# Redesigning a minibinder against a DUF4286 domain-containing protein

The target is a DUF4286 domain-containing protein from Apibacter.

Target sequence: MIIYSESFHVEYLVEKEWMIWVKNTLIPEIYKVQKFTKVIFSKVISHTDESGCTYSLQYYTNSKKDLEDYYNNHSDKFARLLFDKFGTKILSFKTELELIESFEF

Starting binder sequence: SNKGAKITRVIMPVYEPKDQEEYARIIRGLRSLFLAAISSRENKEELKREVEEVIERLRESPYLSEEALAELREILRRVFGDEVEEIKLRVKRH

Co-folded model of the target and the binder:
């Protein structure tokens, strides 16, 4: 299981609009790509900043090939849509994670 | 939630500010992102490499200020620790 994690610093001024865009535009388009089995959208609560909050989108897939295909053929489109709408009021980086084990309590 | 995961790759976009206000905004946002990321317990080497590259580009910006340099030093200190951050900043070109 691979987790493709995207972290966002979202300035407070655009937070509401960005949240709407994530739910109404980004997630539906990611679903259409058909490379991921699950997406978790969360807010990072351990660190805050005067100008904004940090959010995470974690995309789950069992296929490294599907992840590379997403990266090569689709991710640039979403990065452009994000930048065109929000500019540098939203900054991001991406990490690729190998899921080692999950535990239930 | 990432206790059972290992970072294998880090990817950062290149940000090119248009003016002083945007430059300052990028630095503050990146500080927040990197601080959130360094709380990860695994394989910080990829993160450190990307942070160093980003900081180097920001130091080459025409919008660099003394305030911005202080922010960049703080980011390096938090990511690399005091000794490594000090050494790297002393050797850098304009």
């Amino acid at each position: 299981m691979i987790i493709y994690s995207e972290s966002f610093h979202v300035e407070y001024l655009v937070e509401k609009e960005w949240m709407i865009w994530v739910k109404n535009t980004l997630i539906p388009e990611i679903y259409k790509v058909q490379k991921f089995t699950k997406v978790i959208f969360s807010k990072v609560i351990s660190h805050t900043d005067e100008s904004g909050c940090t959010y995470s989108l974690q995309y789950y897939t069992n296929s490294k090939k599907d992840l590379e295909d997403y990266y090569n053929n689709h991710s640039d489109k979403f990065a452009r849509l994000l930048f065109d709408k929000f500019g540098t009021k939203i900054l991001s980086f991406k990490t690729e994670l190998e899921l080692i084990e999950s535990f239930e309590f | 939630s990432n206790k059972g995961a290992k970072i294998t790759r880090v990817i950062m976009p290149v940000y090119e500010p248009k003016d002083q206000e945007e430059y300052a905004r990028i630095i503050r946002g990146l500080r927040s992102l990197f601080l959130a990321a360094i709380s990860s317990r695994e394989n910080k080497e990829e993160l450190k490499r990307e942070v160093e590259e980003v900081i180097e580009r920001l130091r080459e910006s025409p919008y660099l200020s003394e305030e911005a340099l202080a922010e960049l030093r703080e980011i390096l200190r938090r990511v690399f620790g005091d000794e490594v951050e000090e050494i790297k900043l002393r050797v850098k070109r304009h």

All structures and effects below are computed by structure prediction; none is measured.

## 1. A5E and R90E

Following A5E and R90E, the binder–target complex shows essentially unchanged predicted binding, and the running best stays as it was. A5, on the binder's first strand, packs against target L97. E5 keeps that contact and adds target I3. R90, on the second strand, has no steady target contact, and neither does E90. The retained L97 contact may explain why the pair is tolerated, even though binder S32 no longer packs against target D49.

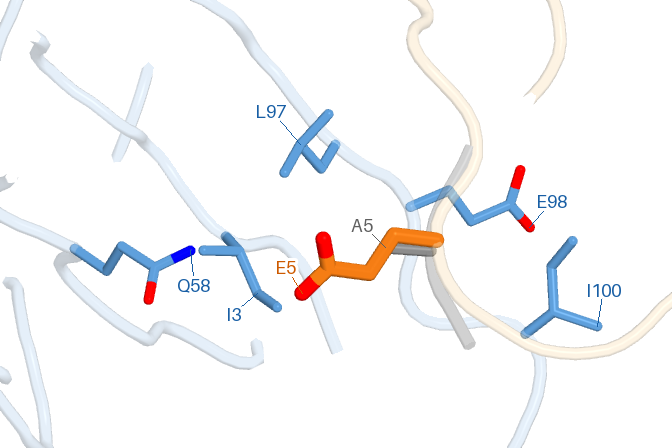
Close-up of A5E with target residues I3, Q58, L97, E98 and I100; the old side chain is gray, the new one orange and the target blue. Here and below, any dashes link polar atoms that lie close in one sampled model; a bond that most other predictions lack is treated as absent in the text.

## 2. R9K and V10W

For the R9K, V10W mutant, the predicted strength of binding shrinks, and neither mutation is kept. On the first strand, R9 forms a salt bridge with target E68 and a backbone hydrogen bond with target E96. K9 keeps the backbone bond but loses the bridge, although lysine is also positively charged. W10 still packs against target T95, as V10 does, and adds F93. The lost ion pair is a plausible cost, but the pair of mutations does not isolate it.

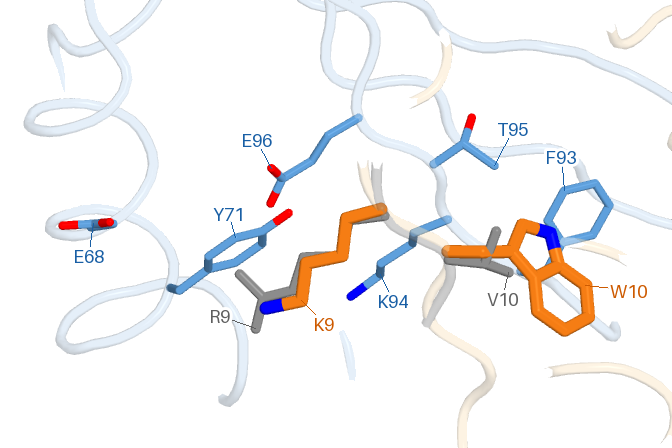
Close-up of R9K and V10W with target residues E68, Y71, F93, K94, T95 and E96.

## 3. I7R and I26L

The binder with I7R and I26L is predicted to be a far weaker hit than the running best, which is retained. I7, on the first strand, packs against target L97; I26, on the first helix, packs against target T88 and L91. The mutant's predicted complex is too uncertain for new contacts to be read. I26L swaps one greasy side chain for another, whereas I7R sets a positive charge where a greasy one met leucine. That mismatch is the likelier problem, though it is not tested alone.

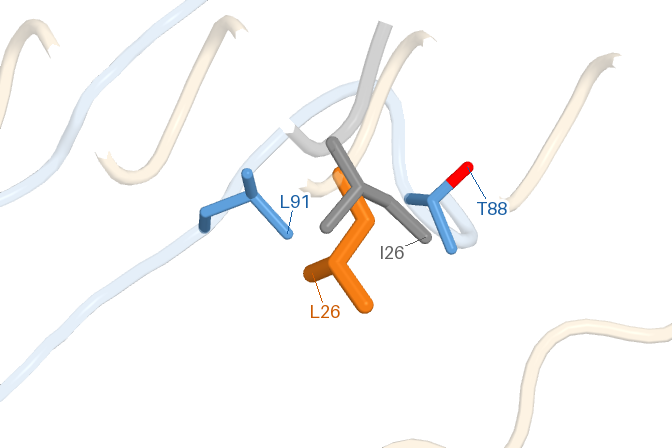
Close-up of I26L with target residues T88 and L91.

## 4. R25M and L35Y

The computed affinity of the binder for the target following R25M and L35Y, with the running best as reference, decreases greatly. Both are dropped. R25, on the first helix, forms a salt bridge with target E11 and packs against target K89. L35, further along that helix, makes only marginal contact with target H47. The mutant's placement on the target cannot be trusted, so its contacts remain unknown. Uncharged methionine cannot pair with E11, which may account for some of the loss.

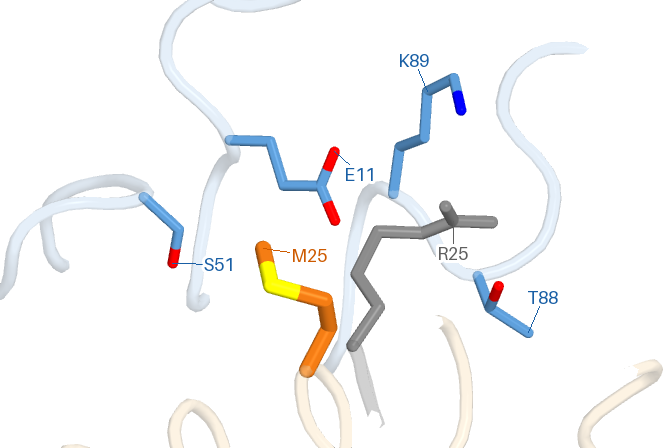
Close-up of R25M with target residues E11, S51, T88 and K89.

## 5. A5L and V10I

The A5L, V10I mutant is predicted to bind the target less tightly than the running best, so the earlier design continues. On the first strand, L5 loses the steady contact that A5 has with target L97. I10 grazes target F93, K94 and T95, where V10 packs on T95. Nearby, binder R9 loses its salt bridge with target E68. Extra greasy bulk evidently does not guarantee extra contact here, but the two mutations cannot be ranked against each other.

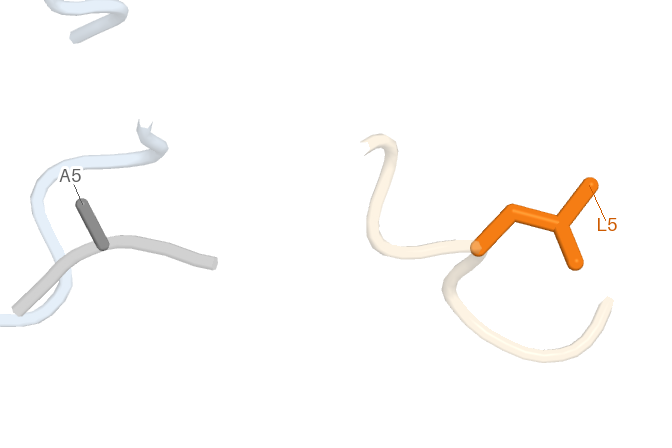
Close-up of A5L, with the old binder laid onto the new pose; no target residue is close enough to be drawn.

## 6. I7W and L30V

The predicted effect of I7W and L30V on target engagement is neutral: comparable to the running best, which is unchanged. On the first strand, I7 packs against target L97, while W7 packs against target I2 and K64. On the first helix, L30's packing on target L91 thins to a light touch from V30. Backbone hydrogen bonds from G4 to target I100 and from K6 to target E98 disappear, but V10 now packs on target F93 and E42 on L97. These gains may offset the losses.

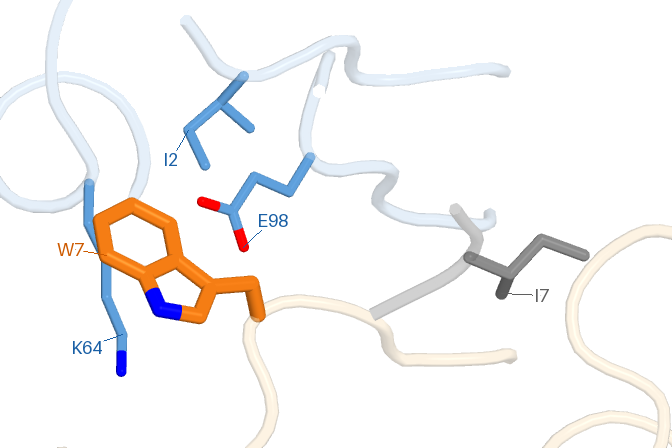
Close-up of I7W, with the old binder laid onto the new pose and target residues I2, K64 and E98.

## 7. I11Y and R25K

Following I11Y and R25K, the binder–target complex shows severely impaired predicted binding, and both mutations are discarded. I11, on the first strand, packs against target Y71 and shares a backbone hydrogen bond with target K94. R25 pairs with target E11 from the first helix. No reliable arrangement emerges for the mutant. Lysine keeps the positive charge, so charge loss cannot be the reason; tyrosine's greater size beside Y71 is one possibility, but the contacts do not settle it.

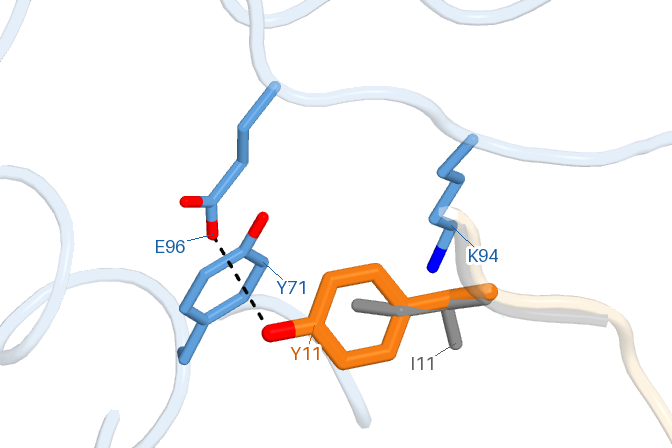
Close-up of I11Y with target residues Y71, K94 and E96.

## 8. I7E and R9I

For the I7E, R9I mutant, the predicted strength of binding shrinks drastically, and the running best stands. Both positions lie on the first strand. I7 packs against target L97, and R9 pairs with target E68 while its backbone bonds to target E96. The new interface is not predicted with confidence. The mutations place a negative charge where a greasy side chain met leucine and remove the positive partner of E68. Either change could hurt; their shares are unknown.

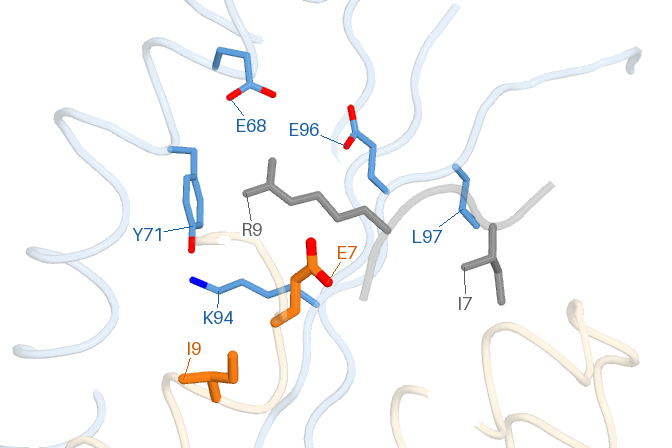
Close-up of R9I and I7E, with the mutant laid onto the earlier design's pose and target residues E68, Y71, K94, E96 and L97.

## 9. E22L and L30F

The binder with E22L and L30F is predicted to be a weaker hit than the running best, and neither mutation is carried forward. Both sit on the first helix. E22 packs against target T88 and hydrogen-bonds to it; L22 only packs. L30 packs against target L91, whereas F30 just grazes L91 and S92. Binder Y15 also loses its hydrogen bond to the backbone of target S92. Leucine cannot replace the hydrogen bond to T88, which may contribute to the drop.

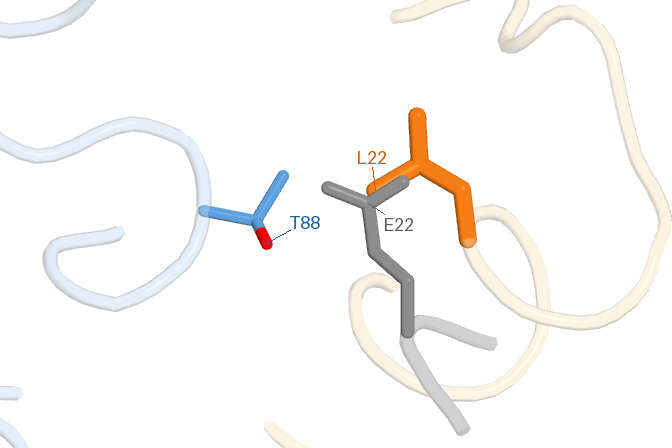
Close-up of E22L with target residue T88.

## 10. K6G and R25F

The computed affinity of the binder for the target following K6G and R25F, with the running best as reference, decreases sharply. The earlier design is kept. K6, on the first strand, meets target E98 through a backbone hydrogen bond, not through its side chain. R25, on the first helix, forms a salt bridge with target E11 and packs on K89. The mutant gives no dependable interface to compare. Phenylalanine has no charge to offer E11, a plausible but unisolated cause.

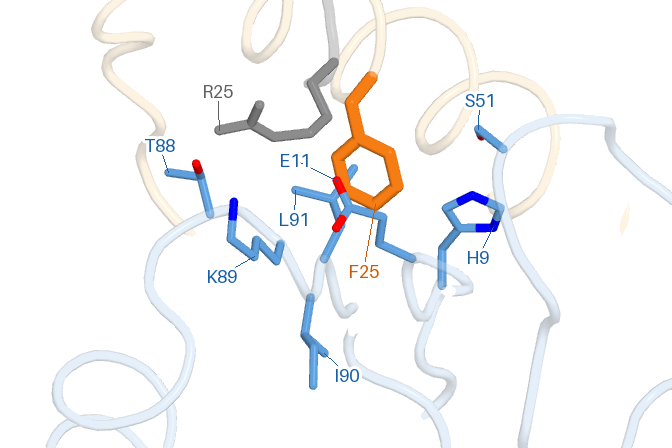
Close-up of R25F with target residues H9, E11, S51, T88, K89, I90 and L91.

## 11. A5V and R9Y

The A5V, R9Y mutant is predicted to bind the target far less tightly than the running best, and is set aside. On the first strand, A5 packs against target L97, while R9 forms a salt bridge with target E68 and a backbone hydrogen bond with E96. What replaces these contacts cannot be read from so uncertain a model. A5V is a modest increase in greasy bulk; R9Y removes the positive charge facing E68, and is perhaps the costlier change.

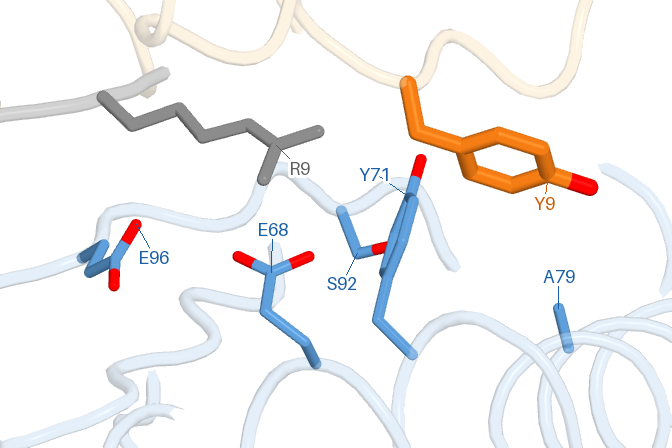
Close-up of R9Y, with the mutant laid onto the earlier design's pose and target residues E68, Y71, A79, S92 and E96.

## 12. V10I and Y15F

The predicted effect of V10I and Y15F on target engagement is unfavorable: reduced relative to the running best, which remains in place. On the first strand, V10 packs against target T95, but I10 packs on F93 instead. Y15 packs against target L91 and hydrogen-bonds to the backbone of S92. F15 keeps L91 and adds T88, but without a hydroxyl it cannot make that bond. Binder S32 also loses a hydrogen bond to target T54. The lost polar contacts may matter, but no single one is isolated.

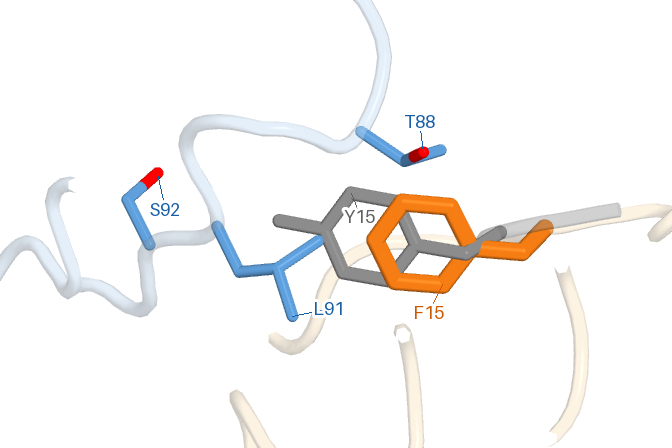
Close-up of Y15F with target residues T88, L91 and S92.

## 13. M12N and I26Y

Following M12N and I26Y, the binder–target complex shows severely impaired predicted binding, and the mutations are not kept. M12, on the first strand, packs against target F93. I26, on the first helix, packs against target T88 and L91. The model offers no trustworthy replacement for either contact. Polar asparagine is a poorer match than methionine for greasy F93, which may be part of the reason, though I26Y changes the interface at the same time.

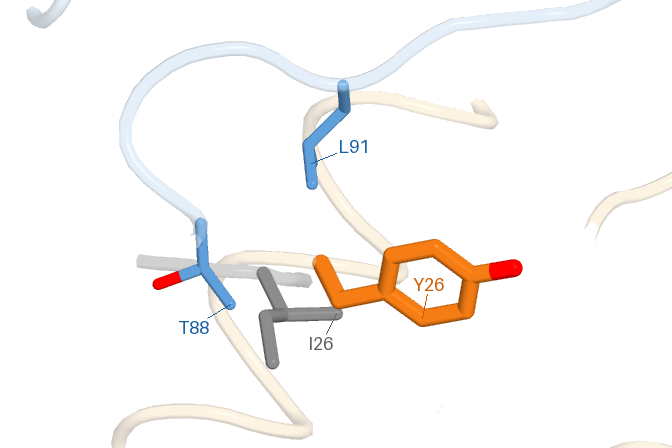
Close-up of I26Y with target residues T88 and L91.

## 14. L30V and L33S

For the L30V, L33S mutant, the predicted strength of binding shrinks, and the running best is retained. On the first helix, L33 packs against target S7, F8, H9, L91, S92 and F93; S33 reaches only F93. V30 merely brushes target L91, where L30 packs. Binder Y15 loses L91 and its bond to the S92 backbone but gains target F83. Serine is small and polar, so it probably fills this largely greasy patch poorly, though L30V may also contribute.

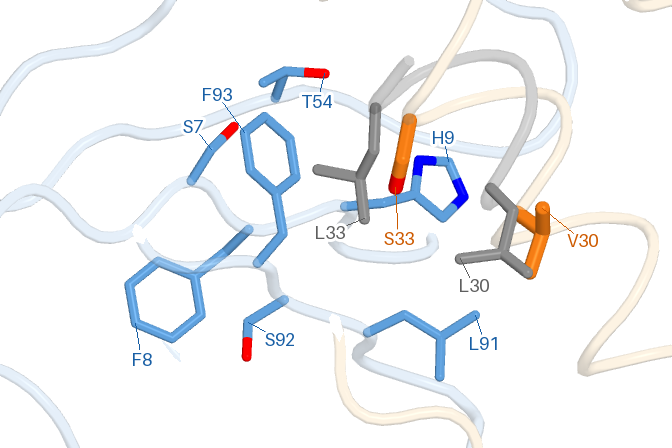
Close-up of L33S and L30V with target residues S7, F8, H9, T54, L91, S92 and F93.

## 15. K48E and R90E

The binder with K48E and R90E is predicted to be a far stronger hit than the running best, and both mutations are carried forward. K48, on the second helix, and R90, on the second strand, have no steady target contact before or after. Elsewhere, binder I7 gains target T95 and Y15 gains F83 and T88, while Y15 loses its bond to the S92 backbone. Both mutations turn a positive charge negative, but the contacts do not explain so large a gain. R90E was neutral alongside A5E, so K48E may matter more; this is not isolated.

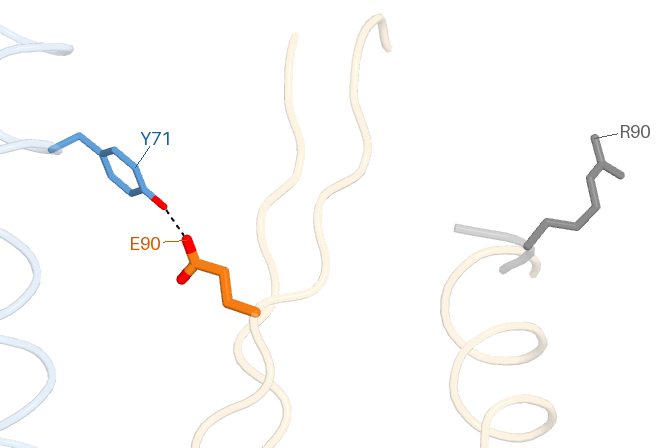
Close-up of R90E, with the old binder laid onto the new pose and target residue Y71.

## 16. L30Y and V54R

The computed affinity of the binder for the target following L30Y and V54R, with the running best as reference, increases. Both mutations join K48E and R90E in the design. L30, on the first helix, only grazes target L91 in this background; Y30 packs against it. V54, on the second helix, has no steady target contact, nor does R54. Binder R25 gains a hydrogen bond to target T88 but loses packing there and on K89. The firmer L91 contact may help, but V54R is not separated from it.

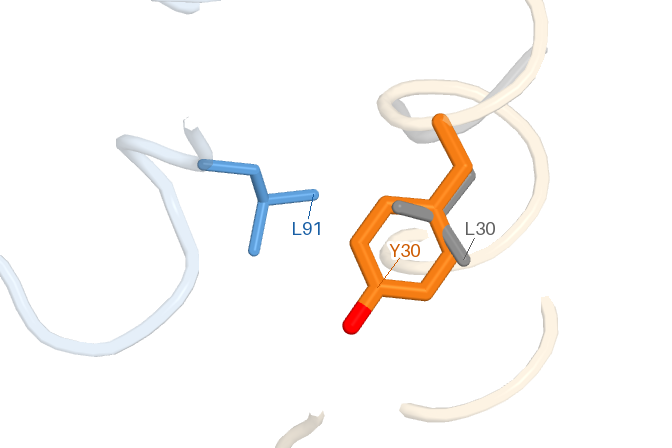
Close-up of L30Y with target residue L91.

## 17. V10D and L33I

The V10D, L33I mutant is predicted to bind the target far less tightly than the running best, so neither mutation is adopted. On the first strand, V10 packs against target T95, whereas D10 lies against F93. On the first helix, I33 keeps target H9, L91, S92 and F93 but loses S7 and F8. Binder R31 also loses its salt bridge with target D49. A charged aspartate is a poor partner for greasy F93, a likely but unisolated part of the loss.

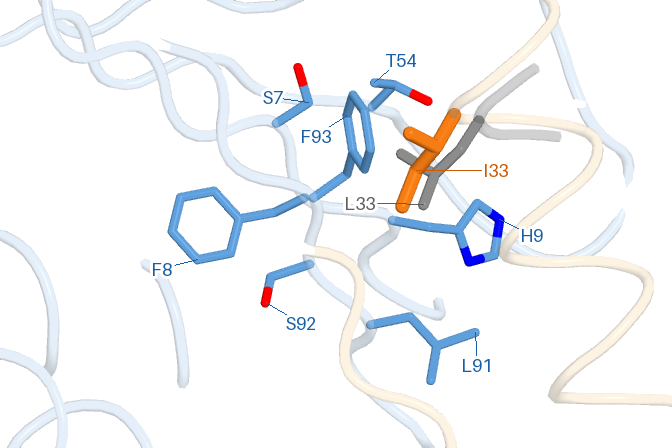
Close-up of L33I with target residues S7, F8, H9, T54, L91, S92 and F93.

## 18. S32D and L33V

The predicted effect of S32D and L33V on target engagement is strongly unfavorable: far reduced relative to the running best, which is unchanged. Both positions are on the first helix. S32 hydrogen-bonds to target H9 and packs on H9 and D49. D32 gains a hydrogen bond to S51 but sits near the like charges of D49 and E50. V33 keeps only F93 from L33's broad contact. Binder R31 loses its salt bridge with D49. Charge repulsion probably contributes, alongside the smaller side chain at 33.

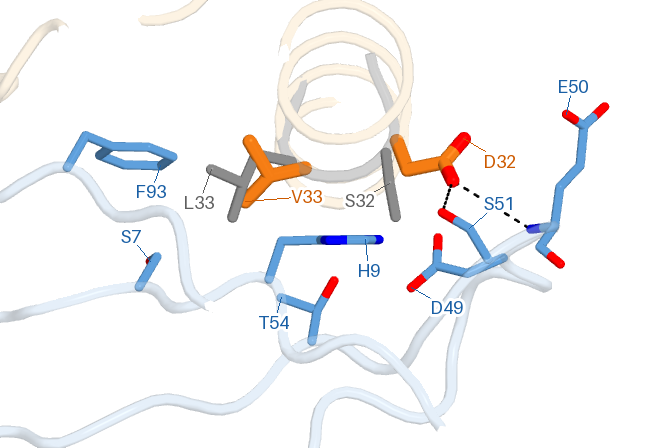
Close-up of L33V and S32D with target residues S7, H9, D49, E50, S51, T54 and F93.

## The final design

The overall best is the design from mutant 16, carrying K48E, R90E, L30Y and V54R. It is predicted to bind far better than the start.

Final binder sequence: SNKGAKITRVIMPVYEPKDQEEYARIIRGYRSLFLAAISSRENKEELEREVEERIERLRESPYLSEEALAELREILRRVFGDEVEEIKLEVKRH

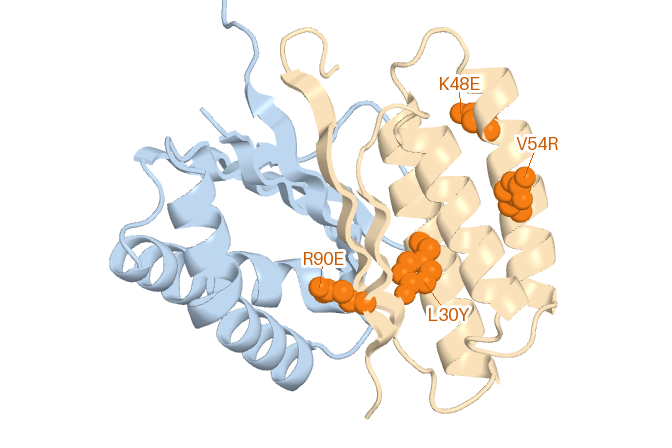
The whole final complex, with the target pale blue, the binder pale orange and the side chains that differ from the start shown as orange spheres.

## What this target wants from a binder

The predictions favor a binder whose first strand pairs with target residues 94–101 through its backbone, while its first helix covers L91, F93 and their neighbors. Because most mutations were tested in pairs, these lessons are tendencies, not proofs.

On the strand, position 7 favors a greasy side chain near L97: tryptophan holds level in one pair, while arginine and glutamate both appear in failures. Position 9 favors arginine opposite E68; lysine, isoleucine and tyrosine all accompany losses. Valine remains the best choice seen at 10, where tryptophan, isoleucine and aspartate fare worse in their pairs. Position 5 tolerates glutamate, but leucine and valine bring no benefit.

On the helix, position 25 favors arginine facing E11; methionine, lysine and phenylalanine all coincide with large losses, so positive charge alone may not suffice. Leucine at 33 gives the broadest contact, and serine, isoleucine and valine all accompany losses. Tyrosine at 30 belongs to the best design, whereas phenylalanine and valine bring no gain. Position 32 favors a small, uncharged polar side chain; added negative charge near D49 and E50 is best avoided.

Finally, positions away from the interface deserve attention. Glutamate at 48 and 90 comes with the largest predicted gain without touching the target, for reasons the contacts leave open.